Recognizing a helical face of an HPt domain

This site on an HPt domain-containing protein from a Rhodospirillaceae bacterium poses a problem of mixed chemistry. Its helices set aromatic and aliphatic side chains beside charged groups and glycines, so a binder must cover nonpolar surface while compensating polar groups for the water they lose.

The target sequence is: MASEPGPAIDLDHLGIYTQGNRDLELELLTMFLPNAQGYVDAMAEQAEVVHDSEAWWMSAHSLKGVSLGVGAGQLAELAEAAELLRDGAAHRRQEQIAALRSALERVRRFVAELG

The starting antibody Fv is: VH: QVQLQESGPGLVKPSETLSLTCTVSGGSISSEDWSWIRQPPGKGLEWIGYIMPDGVTFYNPSLKSRVTISVDTSKKQFSLKLSSVTAADTAVYYCARIEWFRLSSSPDIWGQGTMVTVSS VL: QSALTQPASVSGSPGQSITISCTGTSSDVGRYSSVSWYQQHPGKAPKFMIYDDSKRPSGVSNRFSGSKSGNTASLTISGLQAEDEADYYCSSMGYSPYAAFGGGTKLTVL

Backbone model:
């Protein structure tokens, strides 16, 4: 494998948005976590009960976007991989959900230690 | 082929709301990311914001308190509202499609632009 | 102010090659940032010329090439033609309300 996943949140990237403004940084992260959790939960439901390739893709795409926005690089890469599973096998989707949950927990702990 | 066309009033009074619409033809609106970009006369390009398929928006922080971007999928349109305008908001306004190239994105298809002047 | 610095102008003669630079700060550098280039003739919308540092969209002449080294991206135009006279913008964009456009470079064909 090419490299380790890097930090849960890339603070240099996030600084592009915040320009050193701690209140804006915390606002972005506070909005990010529940939204990211919501996308992962929606995808997990879709993978377990009824396959809906459009809903799966839309949730994965949005998770990728919000993750890139706050500098959550590992989560963004996993969300992109999830996008590519739009028409993939159910067991592949279940494995991806487990990976997404692990990466989201890394972010949650990072944000808790930051705040 | 995807084509974008801006429409809306060319003249807006100070303190009022600038309202523009972009009509999308030749493609689907519901699975793409859409953006507004502006260019004051004689100056460079300034990104305003974008909207993702599920309605999530990102806005330029300098404009965030005054900007709303929304999508009407049934009309194949997305829109920009910019409230409390001043002369500093005079610009050519472009709508654009954001295209993804792996983990990076770029506005790849642009409308022709519409000039909006803020004046009394 | 733009985080991407471009020269205000460059010039060249027909048939020659010219290069336009675009330099970012260290905060613009990362695995999630890539550089795109746009050509804008007066009164027209920007035209998408280069993406992902060096790739050309369909329909863009191979006279236009892009590269990136360190914190500097370059647009090279070979076989310069009168129609290449325009403003050129670089941009560095991930997902960001802070997407950066350079200040623009006016290319004059002598």
């Amino acid at each position: 494998m090419a490299s380790e996943p890097g930090p849960a949140i890339d603070l240099d990237h996030l600084g592009i948005y915040t320009q050193g403004n701690r209140d804006l940084e915390l606002e972005l992260l506070t909005m990010f976590l529940p939204n990211a959790q919501g996308y992962v939960d929606a995808m997990a439901e879709q993978a377990e009960v009824v396959h809906d390739s459009e809903a799966w893709w839309m949730s994965a795409h949005s998770l990728k976007g919000v993750s890139l926005g706050v500098g959550a690089g590992q989560l963004a890469e996993l969300a992109e991989a999830a996008e590519l599973l739009r028409d993939g096998a159910a067991h592949r989707r279940q494995e991806q959900i487990a990976a997404l949950r692990s990466a989201l927990e890394r972010v949650r702990r990072f944000v808790a230690e930051l705040g | 082929q995807v084509q974008l066309q801006e429409s809306g009033p060319g003249l807006v009074k100070p303190s009022e709301t600038l309202s523009l619409t972009c009509t999308v033809s030749g493609g689907s609106i519901s699975s793409e990311d859409w953006s507004w970009i502006r260019q004051p006369p004689g100056k460079g390009l300034e990104w305003i914001g974008y909207i993702m398929p599920d309605g999530v928006t990102f806005y330029n922080p300098s404009l965030k308190s005054r900007v709303t971007i929304s999508v009407d999928t049934s009309k194949k349109q997305f829109s920009l509202k910019l409230s409390s305008v001043t002369a500093a908001d005079t610009a050519v306004y472009y709508c654009a499609r954001i295209e993804w190239f792996r983990l990076s994105s770029s506005p790849d298809i642009w409308g022709q632009g519409t000039m909006v002047t803020v004046s009394s | 102010q733009s985080a991407l610095t471009q020269p205000a102008s460059v010039s060249g003669s027909p048939g020659q090659s010219i290069t336009i630079s675009c330099t970012g700060t260290s905060s613009d550098v990362g695995r999630y940032s890539s550089v795109s280039w746009y050509q804008q003739h007066p009164g027209k919308a920007p035209k998408f010329m280069i993406y992902d540092d060096s790739k050309r969209p369909s329909g863009v002449s191979n006279r236009f090439s892009g590269s990136k080294s360190g914190n500097t991206a370059s647009l090279t135009i070979s076989g310069l033609q009168a129609e290449d006279e325009a403003d050129y913008y670089c941009s560095s964009m991930g997902y960001s309300p802070y997407a950066a456009f350079g200040g623009g470079t006016k290319l004059t064909v002598l």

All structures are computed rather than measured, as is every verdict on whether a change strengthens, weakens or maintains binding. HC and LC mark the antibody's heavy and light chains, and residues without a chain label belong to the target. Numbering is sequential along each chain. Each round is compared with the working design, the best so far, and only a variant that ranks higher replaces it.

The first round combines HC R102W in CDR-H3, LC S27N in CDR-L1 and LC S96K in CDR-L3, and ranks lower. Beforehand, HC Arg102 only grazes Lys64 and Glu80, and neither serine has a steady partner. The variant cannot be placed reliably on the target, so the contacts do not reveal which change is responsible.

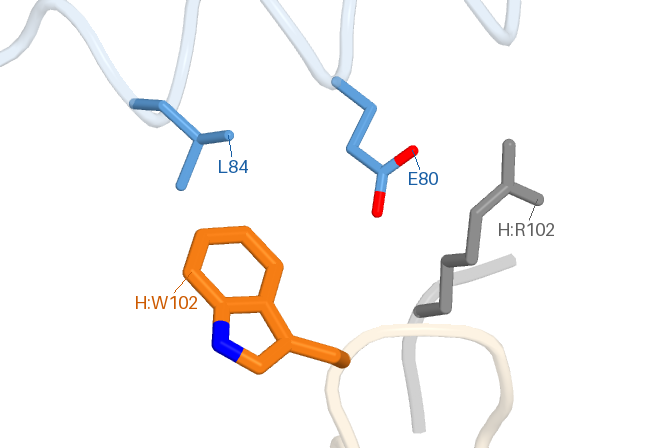
HC R102W overlaid on the earlier pose near target Glu80 and Leu84, with the old side chain gray, the new one orange and target residues blue. Throughout, dashed lines are the polar contacts of just the one model drawn; the text goes by what most predictions agree on, which may be fewer bonds.

HC M52S, in CDR-H2, also ranks lower. The methionine lies against Ser62, whereas the serine variant has no dependable modelled position. A short polar side chain probably leaves unfilled the space that methionine occupies.

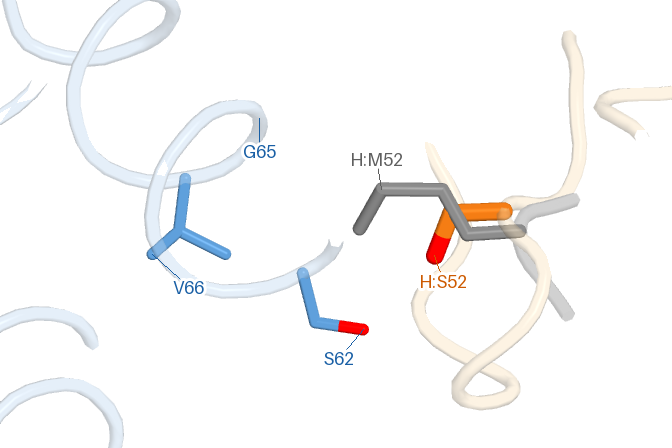
HC M52S overlaid on the earlier pose, with target Ser62, Gly65 and Val66.

Round three makes HC R102Y alone, and the design ranks lower. No convincing complex emerges with a rigid ring in place of the flexible cation. The arginine's faint contacts with Lys64 and Glu80 do little to explain this.

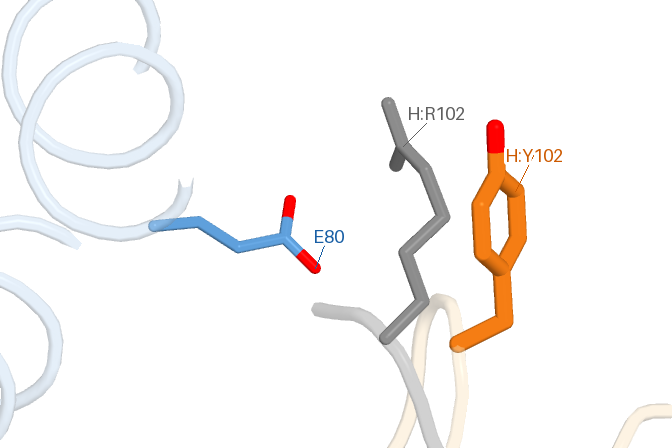
HC R102Y overlaid on the earlier pose beside target Glu80.

With HC D33N in CDR-H1, the design again ranks lower. The aspartate hydrogen bonds to His61, while the variant's placement is uncertain. Because asparagine is nearly the same size, the result suggests that the histidine prefers a charged carboxylate to a neutral amide.

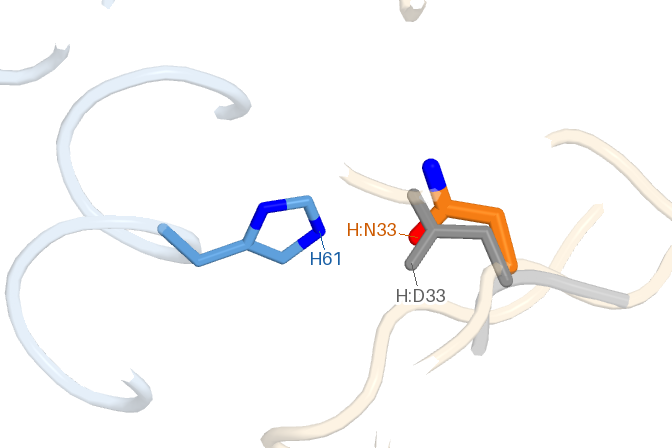
HC D33N overlaid on the earlier pose beside target His61.

LC P97N, in CDR-L3, ranks higher and enters the working design. Proline only brushes Tyr17, but asparagine hydrogen bonds to the backbone of Gly65. Glycine leaves a helix's main chain accessible, which plausibly suits a small amide. Elsewhere, HC Arg102 gains a backbone hydrogen bond with Lys64, and LC Tyr95 trades packing on Gly65 for packing and a backbone hydrogen bond with His13. LC Tyr98 loses contact with Ile16.

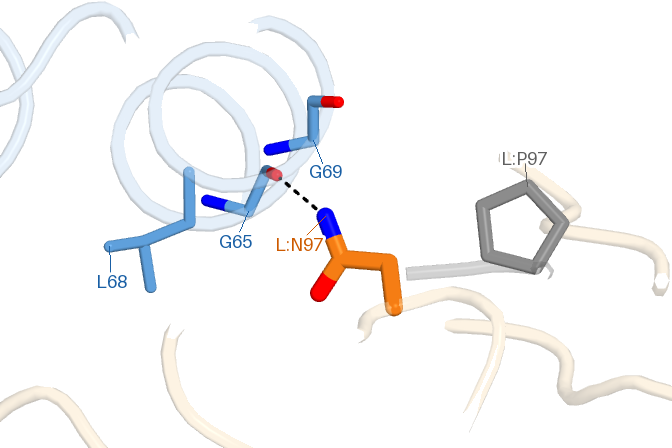
LC P97N with target Gly65, Leu68 and Gly69, the old binder overlaid on the new pose.

HC L103A, in CDR-H3, ranks far lower. The leucine nestles among Lys64, Ala76, Glu77 and Glu80, and the alanine variant yields no trustworthy complex. Lysine and glutamate have nonpolar stems beneath their charged tips, and a methyl group is probably too short to cover them.

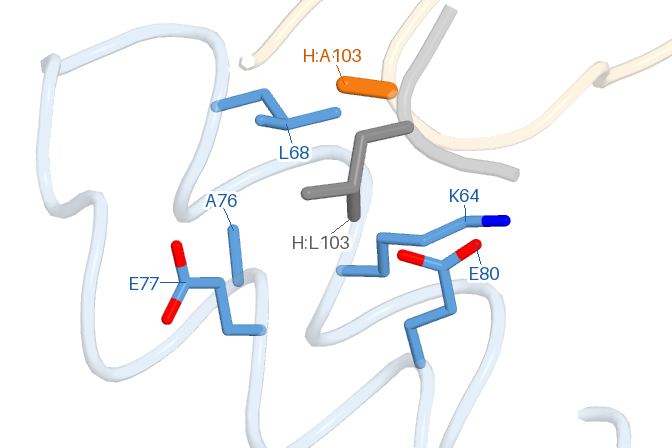
HC L103A among target Lys64, Leu68, Ala76, Glu77 and Glu80.

Round seven introduces HC S31R in CDR-H1, which ranks far higher and is carried forward. Serine scarcely reaches Glu54 and Trp57, whereas arginine packs against both and forms a salt bridge with Glu54. Its reach and charge appear to outweigh the nearby positive charge of Arg86. The gain comes even though the hydrogen bonds from LC Tyr95 to His13 and LC Asn97 to Gly65 disappear.

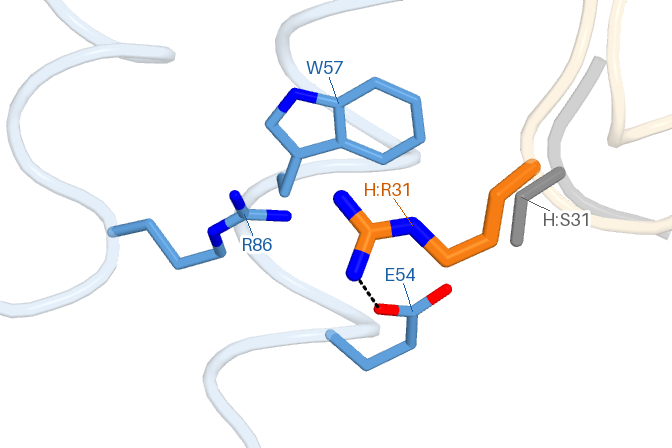
HC S31R with target Glu54, Trp57 and Arg86.

Made together in CDR-H2, HC P53S, V56T and F58I rank far lower. In the working design, the proline rests on Trp57 and His61, the phenylalanine covers Gly65 and Val66, and the valine skims Tyr39, Ser62 and Val66. The variant has no reliable bound arrangement. Losing the rings may spoil the fit, but the changes cannot be judged separately.

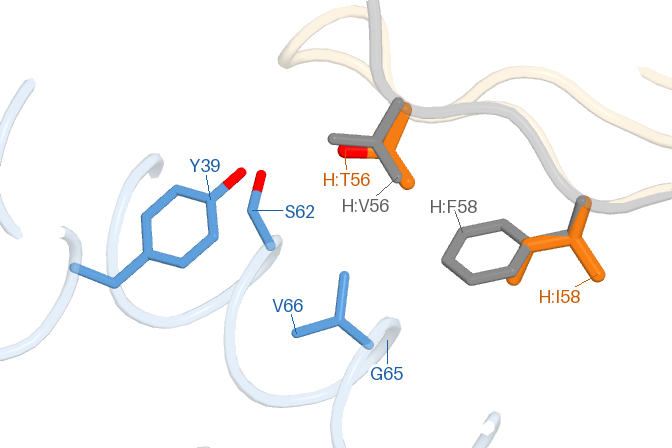
HC F58I and V56T overlaid on the earlier pose, with target Tyr39, Ser62, Gly65 and Val66.

LC A99I, in CDR-L3, ranks about level and is not kept. Neither side chain steadily touches the target. The hydrogen bond from LC Asn97 to Gly65 returns, which suggests that this bond alone counts for little here.

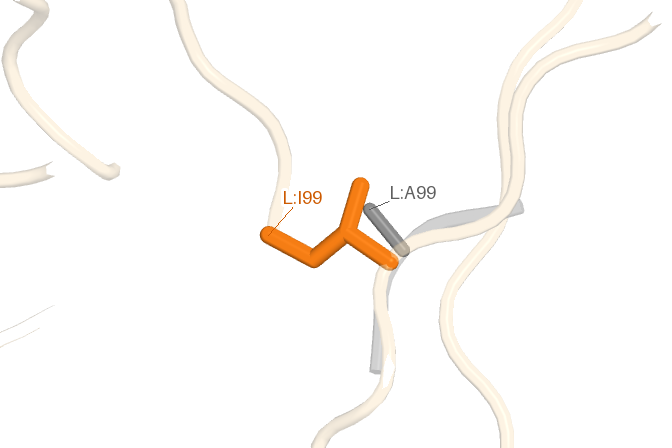
LC A99I, with no target residue close enough to draw.

Round ten tries HC R102Y on the current working design, where it too ranks lower. By now the arginine has a salt bridge with Glu80 and a backbone hydrogen bond with Lys64. Tyrosine merely leans on Glu80, and HC Arg31 stops packing against Glu54. Since tyrosine also fares worse before this salt bridge appears, its bulk may matter as well as its lack of charge.

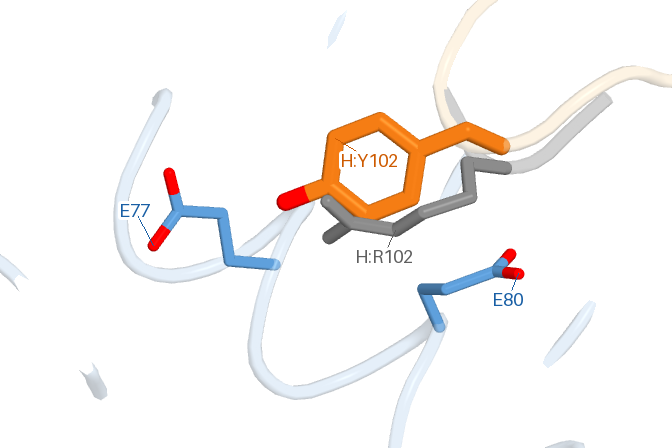
HC R102Y with target Glu77 and Glu80.

The combination of HC R31Y, HC L103F and, in CDR-L3, LC Y98G ranks far lower. It replaces the arginine paired with Glu54, puts a broad ring in the leucine's niche beside Ala76, and removes a tyrosine lying on Tyr17. Any of these could hurt, and the modelled complex is too uncertain to distinguish them.

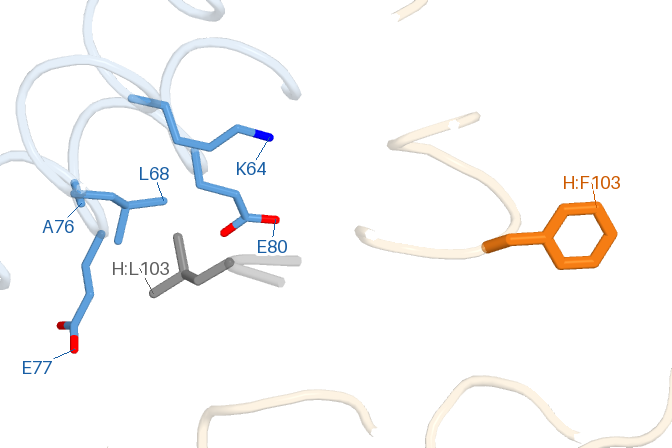
HC L103F overlaid on the earlier pose, among target Lys64, Leu68, Ala76, Glu77 and Glu80.

Round twelve joins LC D53N in CDR-L2 with LC S96L and A99I, ranks higher, and supplies the new working design. Where LC Ser96 only grazes His13, leucine packs against Tyr17, and its backbone hydrogen bonds to that of Gly69. LC Asn97 also gains bonds to the backbones of Gly65 and Gly69. LC positions 53 and 99 still lack steady contacts, so the leucine is the likeliest contributor, although it is not tested alone.

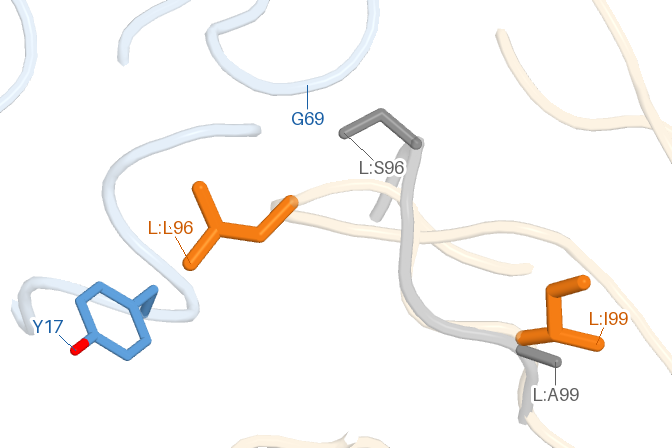
LC S96L and A99I with target Tyr17 and Gly69, the old binder overlaid on the new pose.

A variant carrying HC V56R, HC L103Y and LC S27N ranks far lower. HC Arg56 packs on Tyr39 and Val66, which valine only skims, and hydrogen bonds to Tyr39. LC Asn27 keeps the serine's contact with Ile16 while reaching His13 and bonding to the backbone of Asp12. HC Tyr103 touches Leu68 and hydrogen bonds to Glu77, but gives up the leucine's packing on Lys64, Ala76 and Glu80, and HC Arg102 loses its salt bridge. The disruption around CDR-H3 may outweigh the added contacts, though no change is isolated.

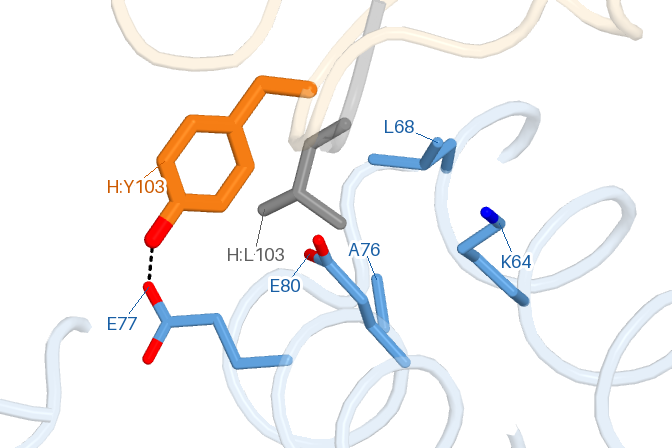
HC L103Y among target Lys64, Leu68, Ala76, Glu77 and Glu80.

With LC N97Y, the design ranks lower. Tyrosine lies over Gly65 and Gly69, where asparagine hydrogen bonds to their backbones. This stretch seems better served by a compact polar group than by aromatic cover.

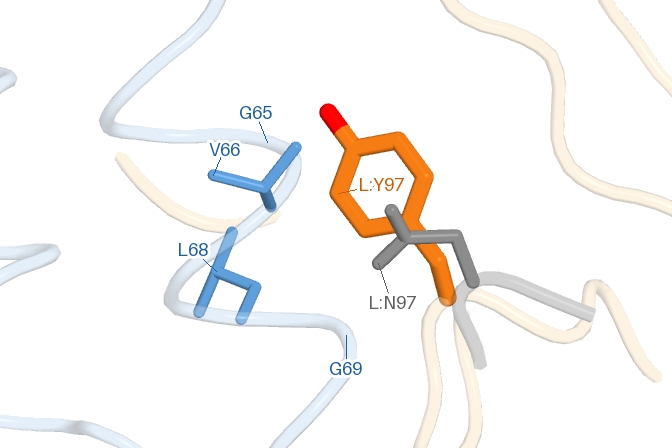
LC N97Y with target Gly65, Val66, Leu68 and Gly69.

HC R102H, LC S27L and LC L96M together leave the ranking about unchanged and are not adopted. Histidine only brushes Lys64 and Glu80, forfeiting the arginine's salt bridge, and LC Leu27 loses the contact with Ile16. Methionine packs on Tyr17 and Gly69 without the leucine's backbone bond. The HC Arg31 salt bridge and the bond from LC Asn97 to Gly69 also vanish. The contacts do not explain why these losses cost so little.

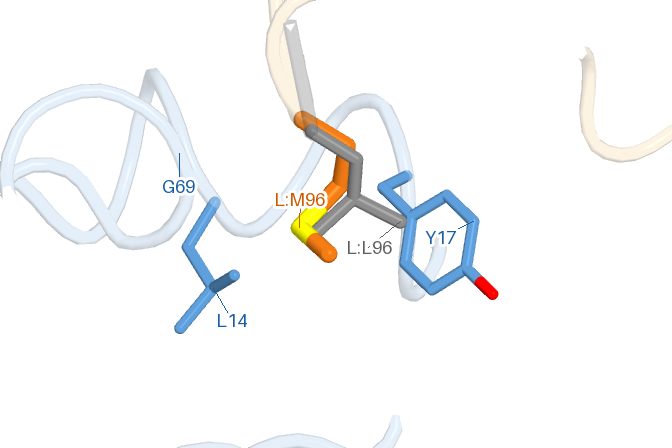
LC L96M with target Leu14, Tyr17 and Gly69.

The best design overall comes from round twelve and carries HC S31R with LC D53N, S96L, P97N and A99I. It ranks far higher than the start in predicted binding, and its interface is modelled with confidence.

Its sequence is: VH: QVQLQESGPGLVKPSETLSLTCTVSGGSISREDWSWIRQPPGKGLEWIGYIMPDGVTFYNPSLKSRVTISVDTSKKQFSLKLSSVTAADTAVYYCARIEWFRLSSSPDIWGQGTMVTVSS VL: QSALTQPASVSGSPGQSITISCTGTSSDVGRYSSVSWYQQHPGKAPKFMIYDNSKRPSGVSNRFSGSKSGNTASLTISGLQAEDEADYYCSSMGYLNYIAFGGGTKLTVL

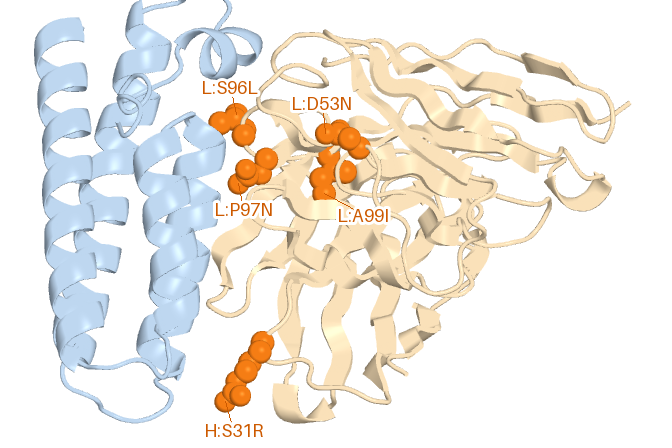
The whole final complex, with the target pale blue, the binder pale orange and side chains that differ from the start as orange spheres.

Against this target, the predictions most clearly favor leucine at HC 103, among the stems of Lys64, Glu77 and Glu80, and a long cationic side chain at HC 31, against Glu54 and Trp57. They also favor a carboxylate at HC 33 for His61, methionine over serine at HC 52, and a small amide at LC 97 for the backbones of Gly65 and Gly69. Arginine suits HC 102, although histidine is tolerated alongside other changes.

Combined changes give weaker support to HC Pro53, HC Phe58 and a nonpolar side chain at LC 96 against Tyr17. HC Asp54, HC Trp100 and LC Tyr95 also line the modelled interface, but are untested. The predictions argue against shrinking HC 103, neutralizing HC 33, or placing tyrosine at HC 102 or LC 97, and less certainly against aromatic rings at HC 103.